# Reading a nanobody interface on acylphosphatase

The binder covers a patch of acylphosphatase where a helix, neighbouring strands and loops meet the end of the chain, mixing charged side chains with greasy ones. The structures and outcomes described here are computed by a structural model and have not been verified by measurement.

The target's sequence: MKRRVHVLVYGRVQGVFFRDFTRRQAHRFGVKGWVRNLMDGSVEIMAEGDEENLKLFLDEVRKGPPLAVVEKLDVEWMDFKGEFLDFRITF

The starting binder, a 122-residue nanobody: QVQLVESGGGSVQAGGSLRLSCAASGSTSSIAVTGWYRQAPGKQRELVAAIDENGDTNYADFVKGRFTISRDNAKNTVYLQMNSLKPEDTAVYYCKALSLGRNPYVDALDYWGQGTQVTVSS

Predicted starting complex, target first:
């Protein structure tokens, strides 16, 4: 079943290759969407894909890359829109 | 390295128009997104508009069709056409560029311009 998820990632998550890490995990699990740094120091993700693959993707986001310290994930599950063709780093 | 230079700011009466320019130099082929942020006194810097390498645009809700972002690839310049200006648009406007390396192990890099003041009087 295809789903959509909005994620806010808090902690030491900017300047640690988090956006690049997220894009690599998205490609690995066939997830489409985007990732960006927010002005408050958090990372925001919007992602679509198969629910099972999104869960695996989120498991990796929760771990983060080696230099990151992920303190909190706010996850909101949503209906699939089919909005995305790839996974991009943006602002 | 990327350098961004804004121009086109100034003072204008409410209802007026201004066109901001952001000229990019240096390693410009790696720029994936260019856009504008603004910061009014005592407020957080906020996204106004962005344009990516494919020409896709994104606008903040408060723009409401009043501003248009565009790009001239020959000049490596991004423009913000600001119409129907209101006093609440008064802010310093910053150009931002997101640079992406071709190497998947290179972090994304954010570049900022120095800012240009826009003042809208009633």
């Amino acid at each position: 079943m295809k789903r959509r998820v909005h994620v806010l990632v808090y902690g030491r998550v900017q300047g640690v290759f988090f956006r690049d890490f997220t894009r690599r995990q998205a490609h690995r699990f066939g997830v489409k969407g985007w990732v960006r740094n927010l002005m408050d120091g958090s990372v925001e993700i919007m992602a679509e894909g198969d629910e099972e693959n999104l869960k695996l993707f989120l498991d990796e986001v929760r771990k983060g890359p080696p230099l990151a310290v992920v303190e909190k994930l706010d996850v909101e599950w949503m209906d699939f829109k089919g909005e995305f063709l790839d996974f991009r780093i943006t602002f | 390295q990327v350098q961004l230079v804004e121009s086109g700011g100034g003072s204008v009466q409410a209802g007026g128009s201004l066109r901001l320019s952001c000229a990019a130099s240096g390693s410009t082929s790696s720029i994936a997104v260019t856009g504008w942020y603004r910061q009014a006194p005592g407020k957080q810097r906020e996204l106004v508009a962005a344009i990516d390498e494919n020409g896709d645009t994104n606008y903040a809700d408060f723009v409401k069709g009043r501003f248009t972002i565009s790009r001239d690839n020959a000049k490596n310049t991004v423009y913000l056409q600001m119409n129907s200006l209101k006093p609440e648009d008064t802010a310093v406007y910053y150009c931002k560029a997101l640079s992406l390396g071709r190497n998947p192990y290179v972090d994304a890099l954010d570049y900022w311009g120095q800012g240009t003041q826009v003042t809208v009087s009633s």

Numbering runs sequentially along each chain and follows no antibody scheme. Every swap is made in the binder, on the running best, which is initially the starting design.

## 1. Gly35Arg, Asn54Arg, Asp56Gln and Asp110Tyr

Gly35 grazes the target's Phe91 and Asn54 its Arg88, while Asp56 and Asp110 form salt bridges with its Arg88 and Arg19. If you tried all four swaps, what would you anticipate for binding?

A predicted decline, with no reliable pose. Removing two acids and adding two arginines probably suits this arginine-bearing surface poorly, though no single swap can be blamed.

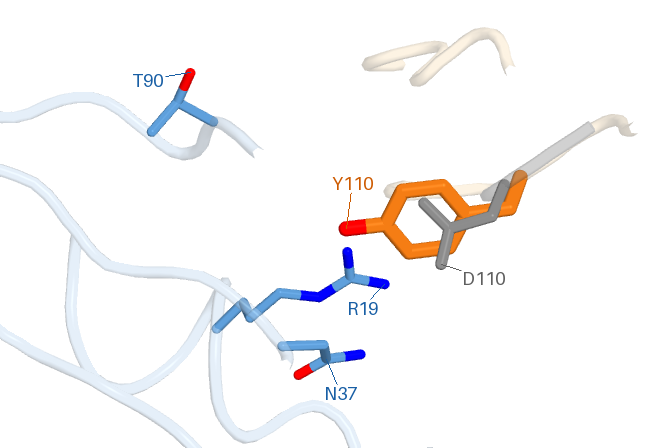
Asp110Tyr on the earlier pose near Arg19, Asn37 and Thr90, with the old side chain gray, the new one orange and target residues blue. Throughout, dashed lines are the polar contacts of just the one model drawn; some don't hold up in repeat predictions, and the text doesn't count them.

## 2. Val33Tyr

Val33, in CDR1, rests against the target's Phe91. Which binds more strongly, the tyrosine variant or the running best?

The running best, by prediction. The variant finds no convincing placement, perhaps because a rigid ring cannot fit where valine sits.

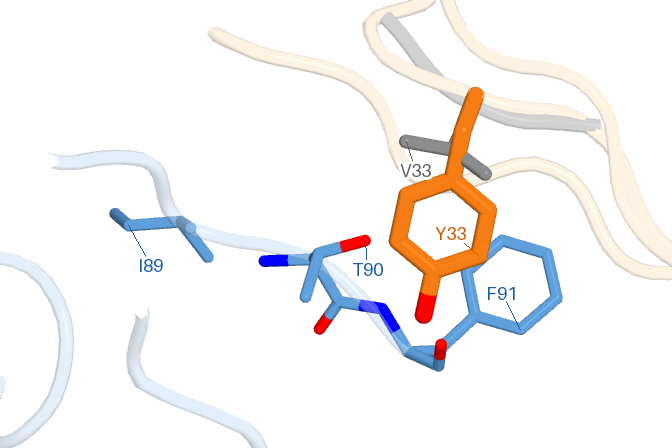
Val33Tyr on the earlier pose, beside the target's Ile89, Thr90 and Phe91.

## 3. Gly35Trp

Gly35, also in CDR1, only brushes the target's Phe91. Tryptophan here: keep or toss?

Toss; predicted binding worsens and the pose becomes uncertain. Having no side chain, glycine may leave room that Phe91 needs.

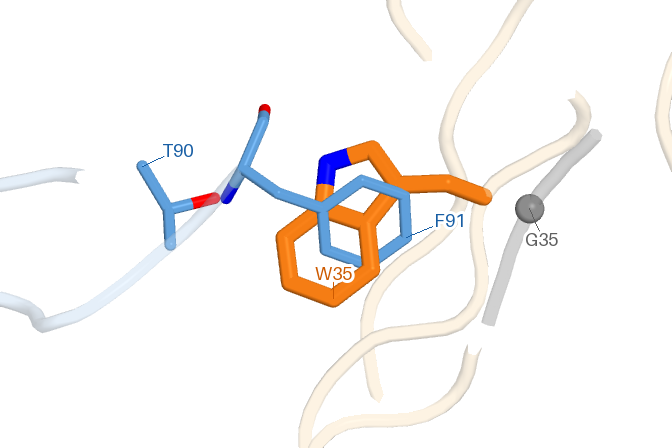
Gly35Trp on the earlier pose, near the target's Thr90 and Phe91.

## 4. Asp107Lys

Asp107, in CDR3, lies against the target's Phe17 and makes a backbone hydrogen bond to its Asp20, bringing two negative charges close. Would you keep a lysine variant or drop it?

Drop it; binding is expected to suffer. No dependable pose emerges, so charge reversal alone seems insufficient, possibly because lysine is a poor partner for Phe17.

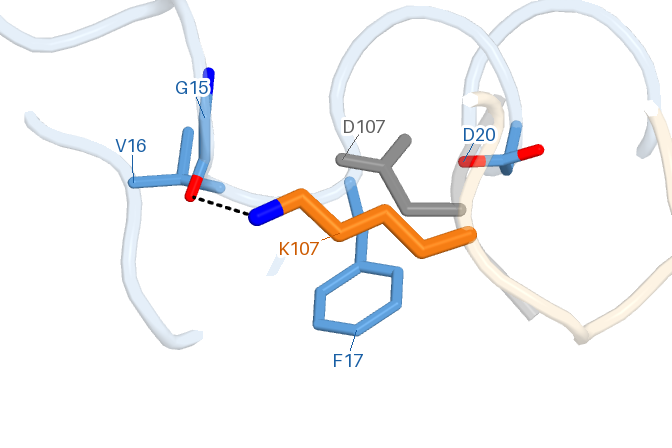
Asp107Lys beside the target's Phe17 and Asp20.

## 5. Thr34Ala, Asp52Glu, Leu98Phe and Ala108Arg

Thr34 skims the target's Phe91, Asp52 pairs with its Arg88, and Leu98 lies along its Ile89, Thr90 and Phe91. Ala108 touches its Ile89 and makes backbone hydrogen bonds to its Arg19 and Asp20. What would you expect from these swaps?

Weaker predicted binding, without a settled pose. Enlarging two closely packed residues may crowd the interface, but the four effects cannot be separated.

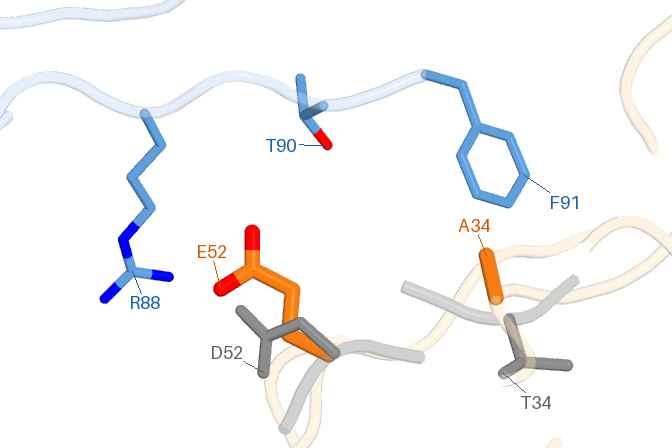
Asp52Glu and Thr34Ala on the earlier pose, near the target's Arg88, Thr90 and Phe91.

## 6. Asp107Tyr

Asp107 touches the target's Phe17, with its charge close to the target's Asp20. How does a tyrosine variant rank against the running best?

The variant appears stronger in the model and becomes the running best. Tyr107 packs against both Phe17 and Asp20, although the binder's Asp56 loses its salt bridge to the target's Arg88. A neutral ring plausibly relieves repulsion while offering a broad packing face that lysine lacks.

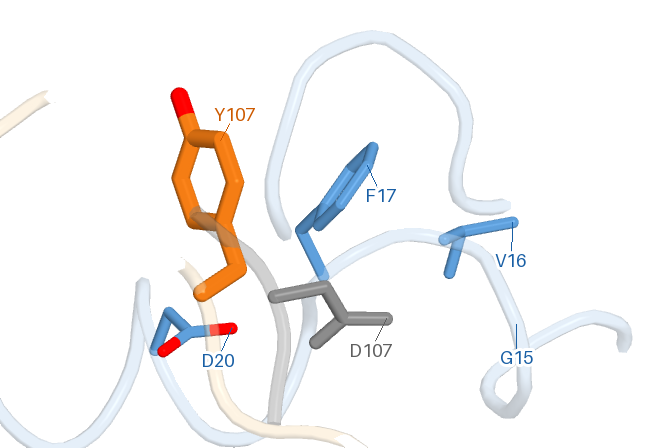
Asp107Tyr beside the target's Phe17 and Asp20.

## 7. Leu100Phe

Leu100, in CDR3, leans on the target's Ile89. Is phenylalanine one to keep or toss?

Toss; computed binding worsens, and the model cannot place the binder with confidence. Both residues are hydrophobic, so shape probably matters here.

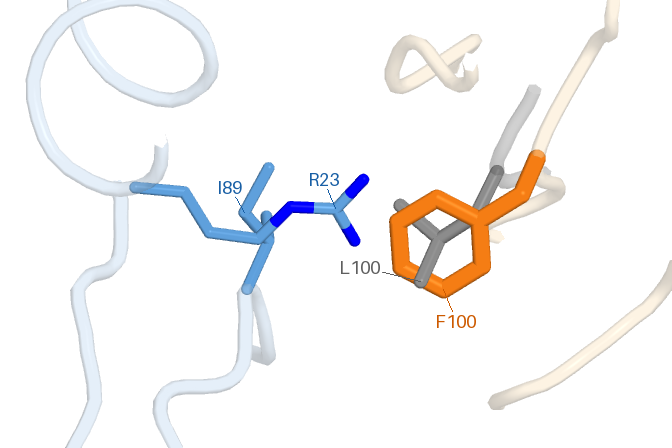
Leu100Phe near the target's Arg23 and Ile89.

## 8. Asp110Gln

Asp110, in CDR3, forms a salt bridge with the target's Arg19. Would you keep or drop the glutamine variant?

Drop it; predicted binding suffers badly, leaving no trustworthy pose. Glutamine can hydrogen-bond but has no charge, which suggests that the ion pair matters.

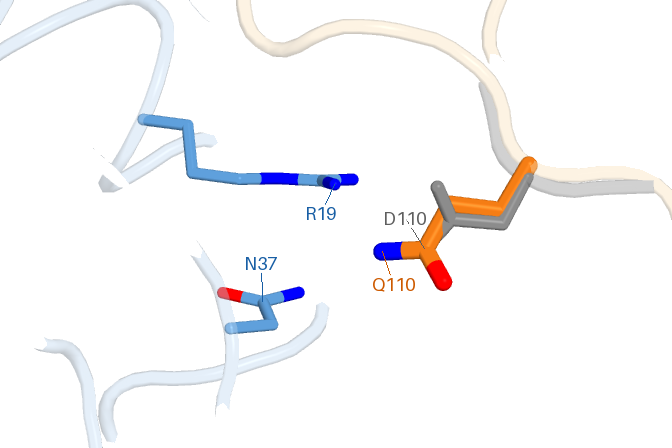
Asp110Gln on the earlier pose, near the target's Arg19 and Asn37.

## 9. Val33Leu, Asp52Glu, Tyr105Gly and Tyr107Asp

Val33 meets the target's Phe91, Asp52 now only grazes its Arg88, Tyr105 has no lasting contact, and Tyr107 covers its Phe17 and Asp20. What outcome would you anticipate?

A steep predicted decline, with the pose in doubt. Restoring Asp107 undoes an earlier gain, though the other swaps may contribute.

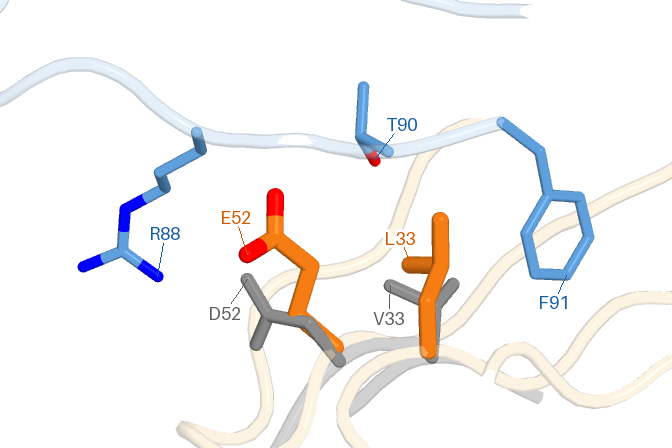
Asp52Glu and Val33Leu on the earlier pose, near the target's Arg88, Thr90 and Phe91.

## 10. Val33Ile, Gly35Ala, Leu100Tyr and Tyr107Lys

Val33 and, faintly, Gly35 touch the target's Phe91. Leu100 meets its Ile89, and Tyr107 its Phe17 and Asp20. Which binds more strongly, this variant or the running best?

The running best, by a wide computed margin; the variant has no reliable placement. A ring at 100 and lysine at 107 each fared poorly alone, making them plausible suspects.

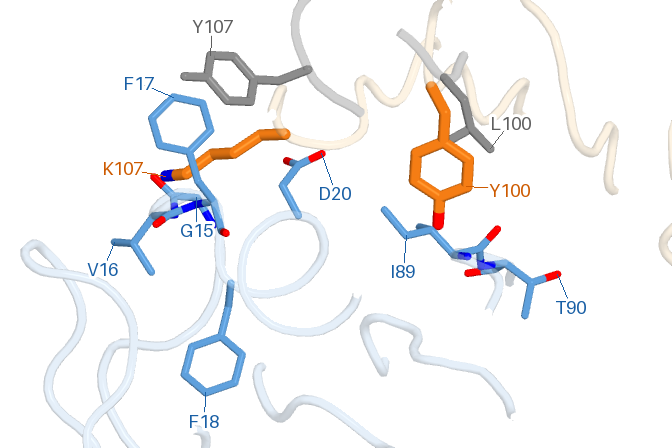
Leu100Tyr and Tyr107Lys on the earlier pose, near the target's Phe17, Asp20 and Ile89.

## 11. Val106Gly

Val106, in CDR3, makes no consistent contact with the target. Glycine here: keep or toss?

Keep; predicted binding improves, and this becomes the running best. The backbone of Gly106 hydrogen-bonds to the target's Arg23. Glycine's flexibility may let the loop turn toward that partner.

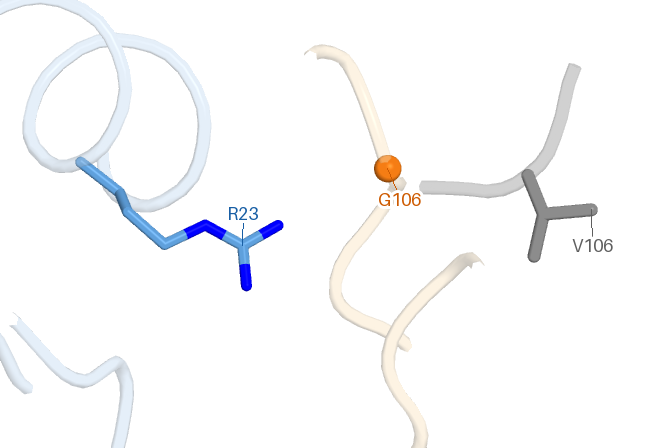
Val106Gly near the target's Arg23, with the old binder laid onto the new pose.

## 12. Lys96Phe

Lys96, in CDR3, lies against the target's Phe91. Would you keep a phenylalanine variant or drop it?

Drop it; modelled binding falls sharply and no clear pose remains. Lysine's flexible chain may fit around Phe91 as a ring cannot. Its charge might also suit the carboxylate that ends the target's chain there.

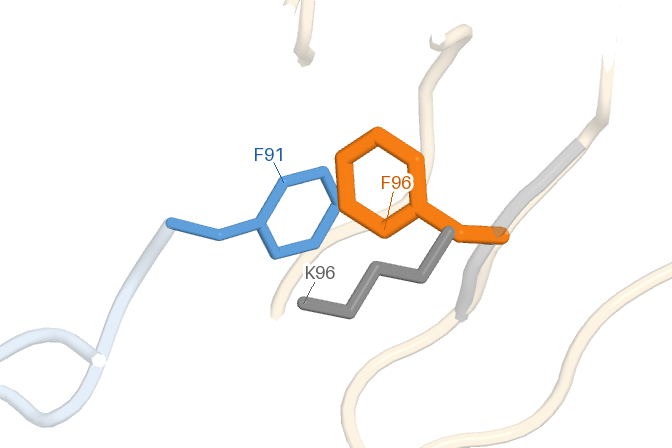
Lys96Phe on the earlier pose, beside the target's Phe91.

## 13. Ser30Asn

Ser30, in CDR1, has no steady partner on the target. If you tried asparagine, what would you anticipate?

Essentially no predicted change, so Ser30 stays. Asn30 finds no partner either, as expected for a small polar exchange away from the interface.

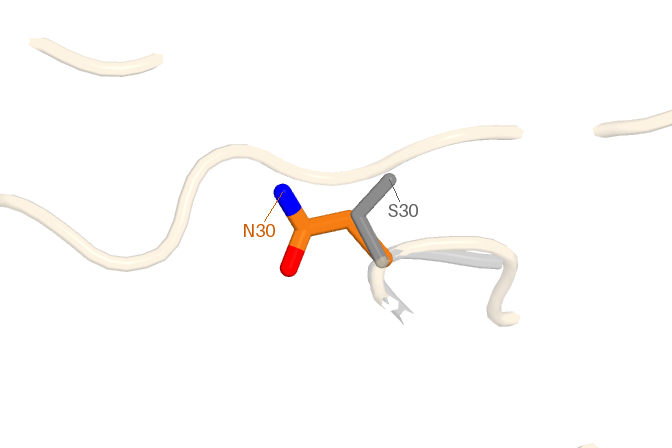
Ser30Asn, with no target residue close enough to draw.

## 14. Asp110Pro

Asp110 pairs with the target's Arg19. How does the proline variant rank against the running best?

The running best is predicted to bind far more strongly, and the variant's placement is uncertain. Like glutamine, proline removes the charge, and it may also distort the backbone.

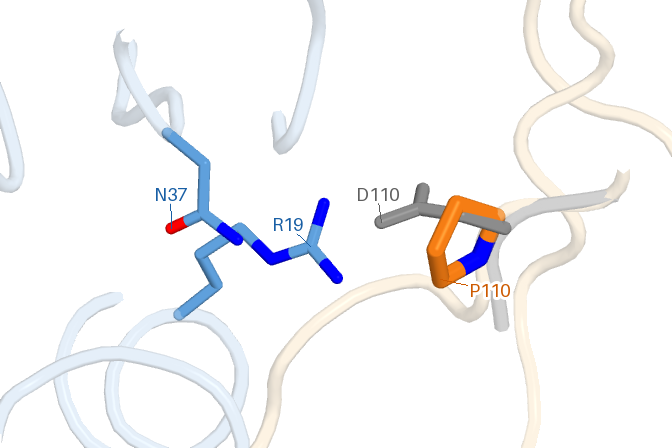
Asp110Pro on the earlier pose, near the target's Arg19 and Asn37.

## 15. Val33Lys, Asp52Glu, Gly101Ser and Tyr105Trp

Val33 rests on the target's Phe91, and Asp52 is again paired with its Arg88. Gly101 has no stable contact, and Tyr105 just brushes the target's Arg24. Keep this set or toss it?

Keep; predicted binding improves greatly, and all four swaps enter the running best. Lys33 still packs against Phe91 and adds hydrogen bonds to that residue's backbone and to the target's Thr90. Glu52 retains the salt bridge, while Ser101 and Trp105 make no steady contact.

Lysine's slender chain and polar tip offer a likely explanation, but no variant isolates that swap. Glu52 also appeared in two losing sets, so its own contribution is unclear.

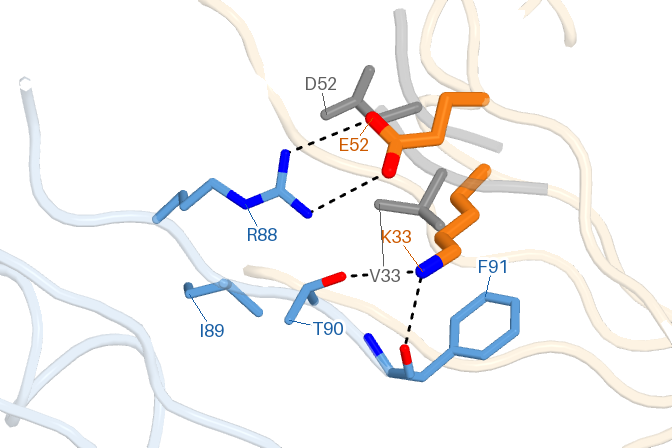
Val33Lys and Asp52Glu beside the target's Arg88, Thr90 and Phe91.

## 16. Gly35Asn

Gly35 makes only glancing contact with the target's Phe91. Would you keep or drop the asparagine variant?

Drop it; computed binding suffers heavily, with no credible pose. Even a modest side chain may crowd Phe91, consistent with every variant that replaces this glycine losing.

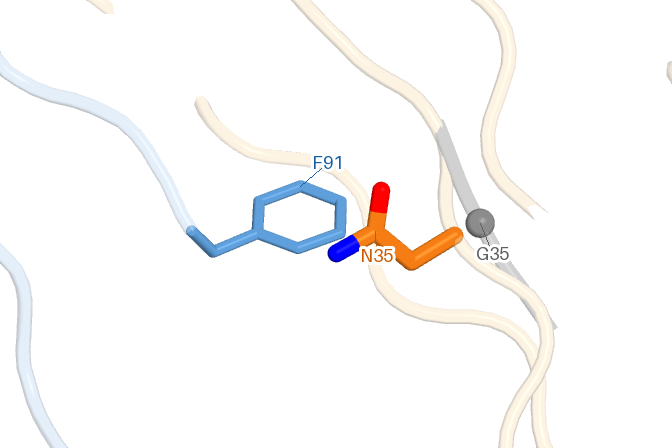
Gly35Asn on the earlier pose, beside the target's Phe91.

## 17. Leu98Phe

Leu98, in CDR3, nestles against the target's Ile89, Thr90 and Phe91. What would you expect from phenylalanine?

A large predicted decline, and an unresolved pose. Leucine probably fits this site too snugly for a ring to replace it, which may also help explain variant 5.

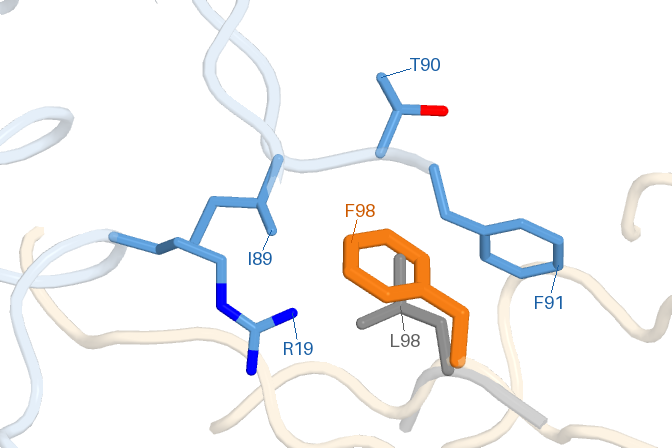
Leu98Phe on the earlier pose, near the target's Arg19, Ile89, Thr90 and Phe91.

## 18. Lys33Trp

Lys33 packs against the target's Phe91 and hydrogen-bonds to its Thr90 and the Phe91 backbone. Which binds more strongly, the tryptophan variant or the running best?

The running best, by far, according to the model. The variant has no firm placement. Tryptophan probably cannot reproduce lysine's hydrogen bonds and, like tyrosine, may be too bulky here.

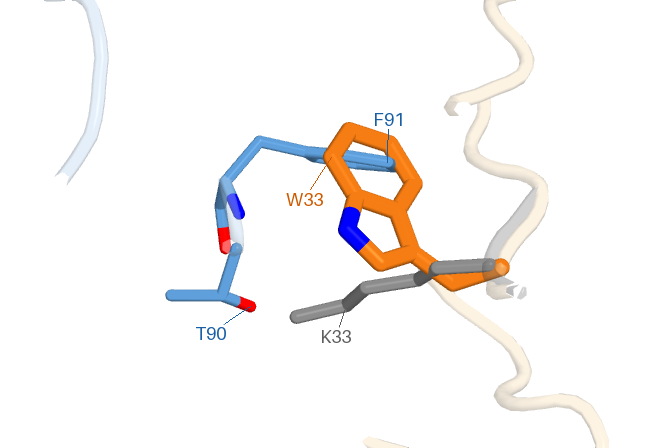
Lys33Trp on the earlier pose, near the target's Thr90 and Phe91.

## What this target wants

The best design overall is variant 15, which carries Val33Lys, Asp52Glu, Gly101Ser, Tyr105Trp, Val106Gly and Asp107Tyr. It is predicted to bind far better than the start, with a confidently modelled interface.

Its sequence: QVQLVESGGGSVQAGGSLRLSCAASGSTSSIAKTGWYRQAPGKQRELVAAIEENGDTNYADFVKGRFTISRDNAKNTVYLQMNSLKPEDTAVYYCKALSLSRNPWGYALDYWGQGTQVTVSS

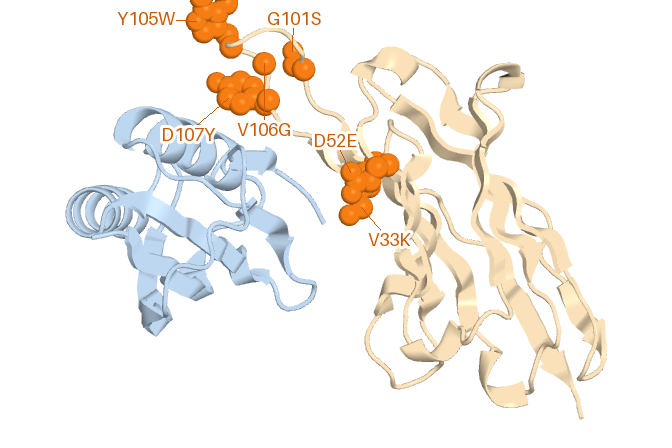
The final complex, with the target pale blue, the binder pale orange and side chains that differ from the start as orange spheres.

The predictions favor a close fit around the target's Phe91, built from the binder's Lys33, Tyr37, Leu47, Ala50, Lys96 and Leu98, with Gly35 left bare. The binder's Leu98, Leu100 and Ala108 cover the target's Ile89, and its framework residues Arg45 and Trp112 meet the target's Met39.

Around this core, the predictions favor acids facing the target's arginines: Asp110 for Arg19 and, less certainly, Glu52 for Arg88. The target's Phe17 and Asp20 prefer tyrosine at binder position 107 to either charged residue tried. Glycine at 106 also helps, although its hydrogen bond to the target's Arg23 is not evident in the final model.

The changes to avoid, by these predictions, are aromatic rings at binder positions 33, 96, 98 and 100, a side chain at 35, and loss of the negative charge at 110.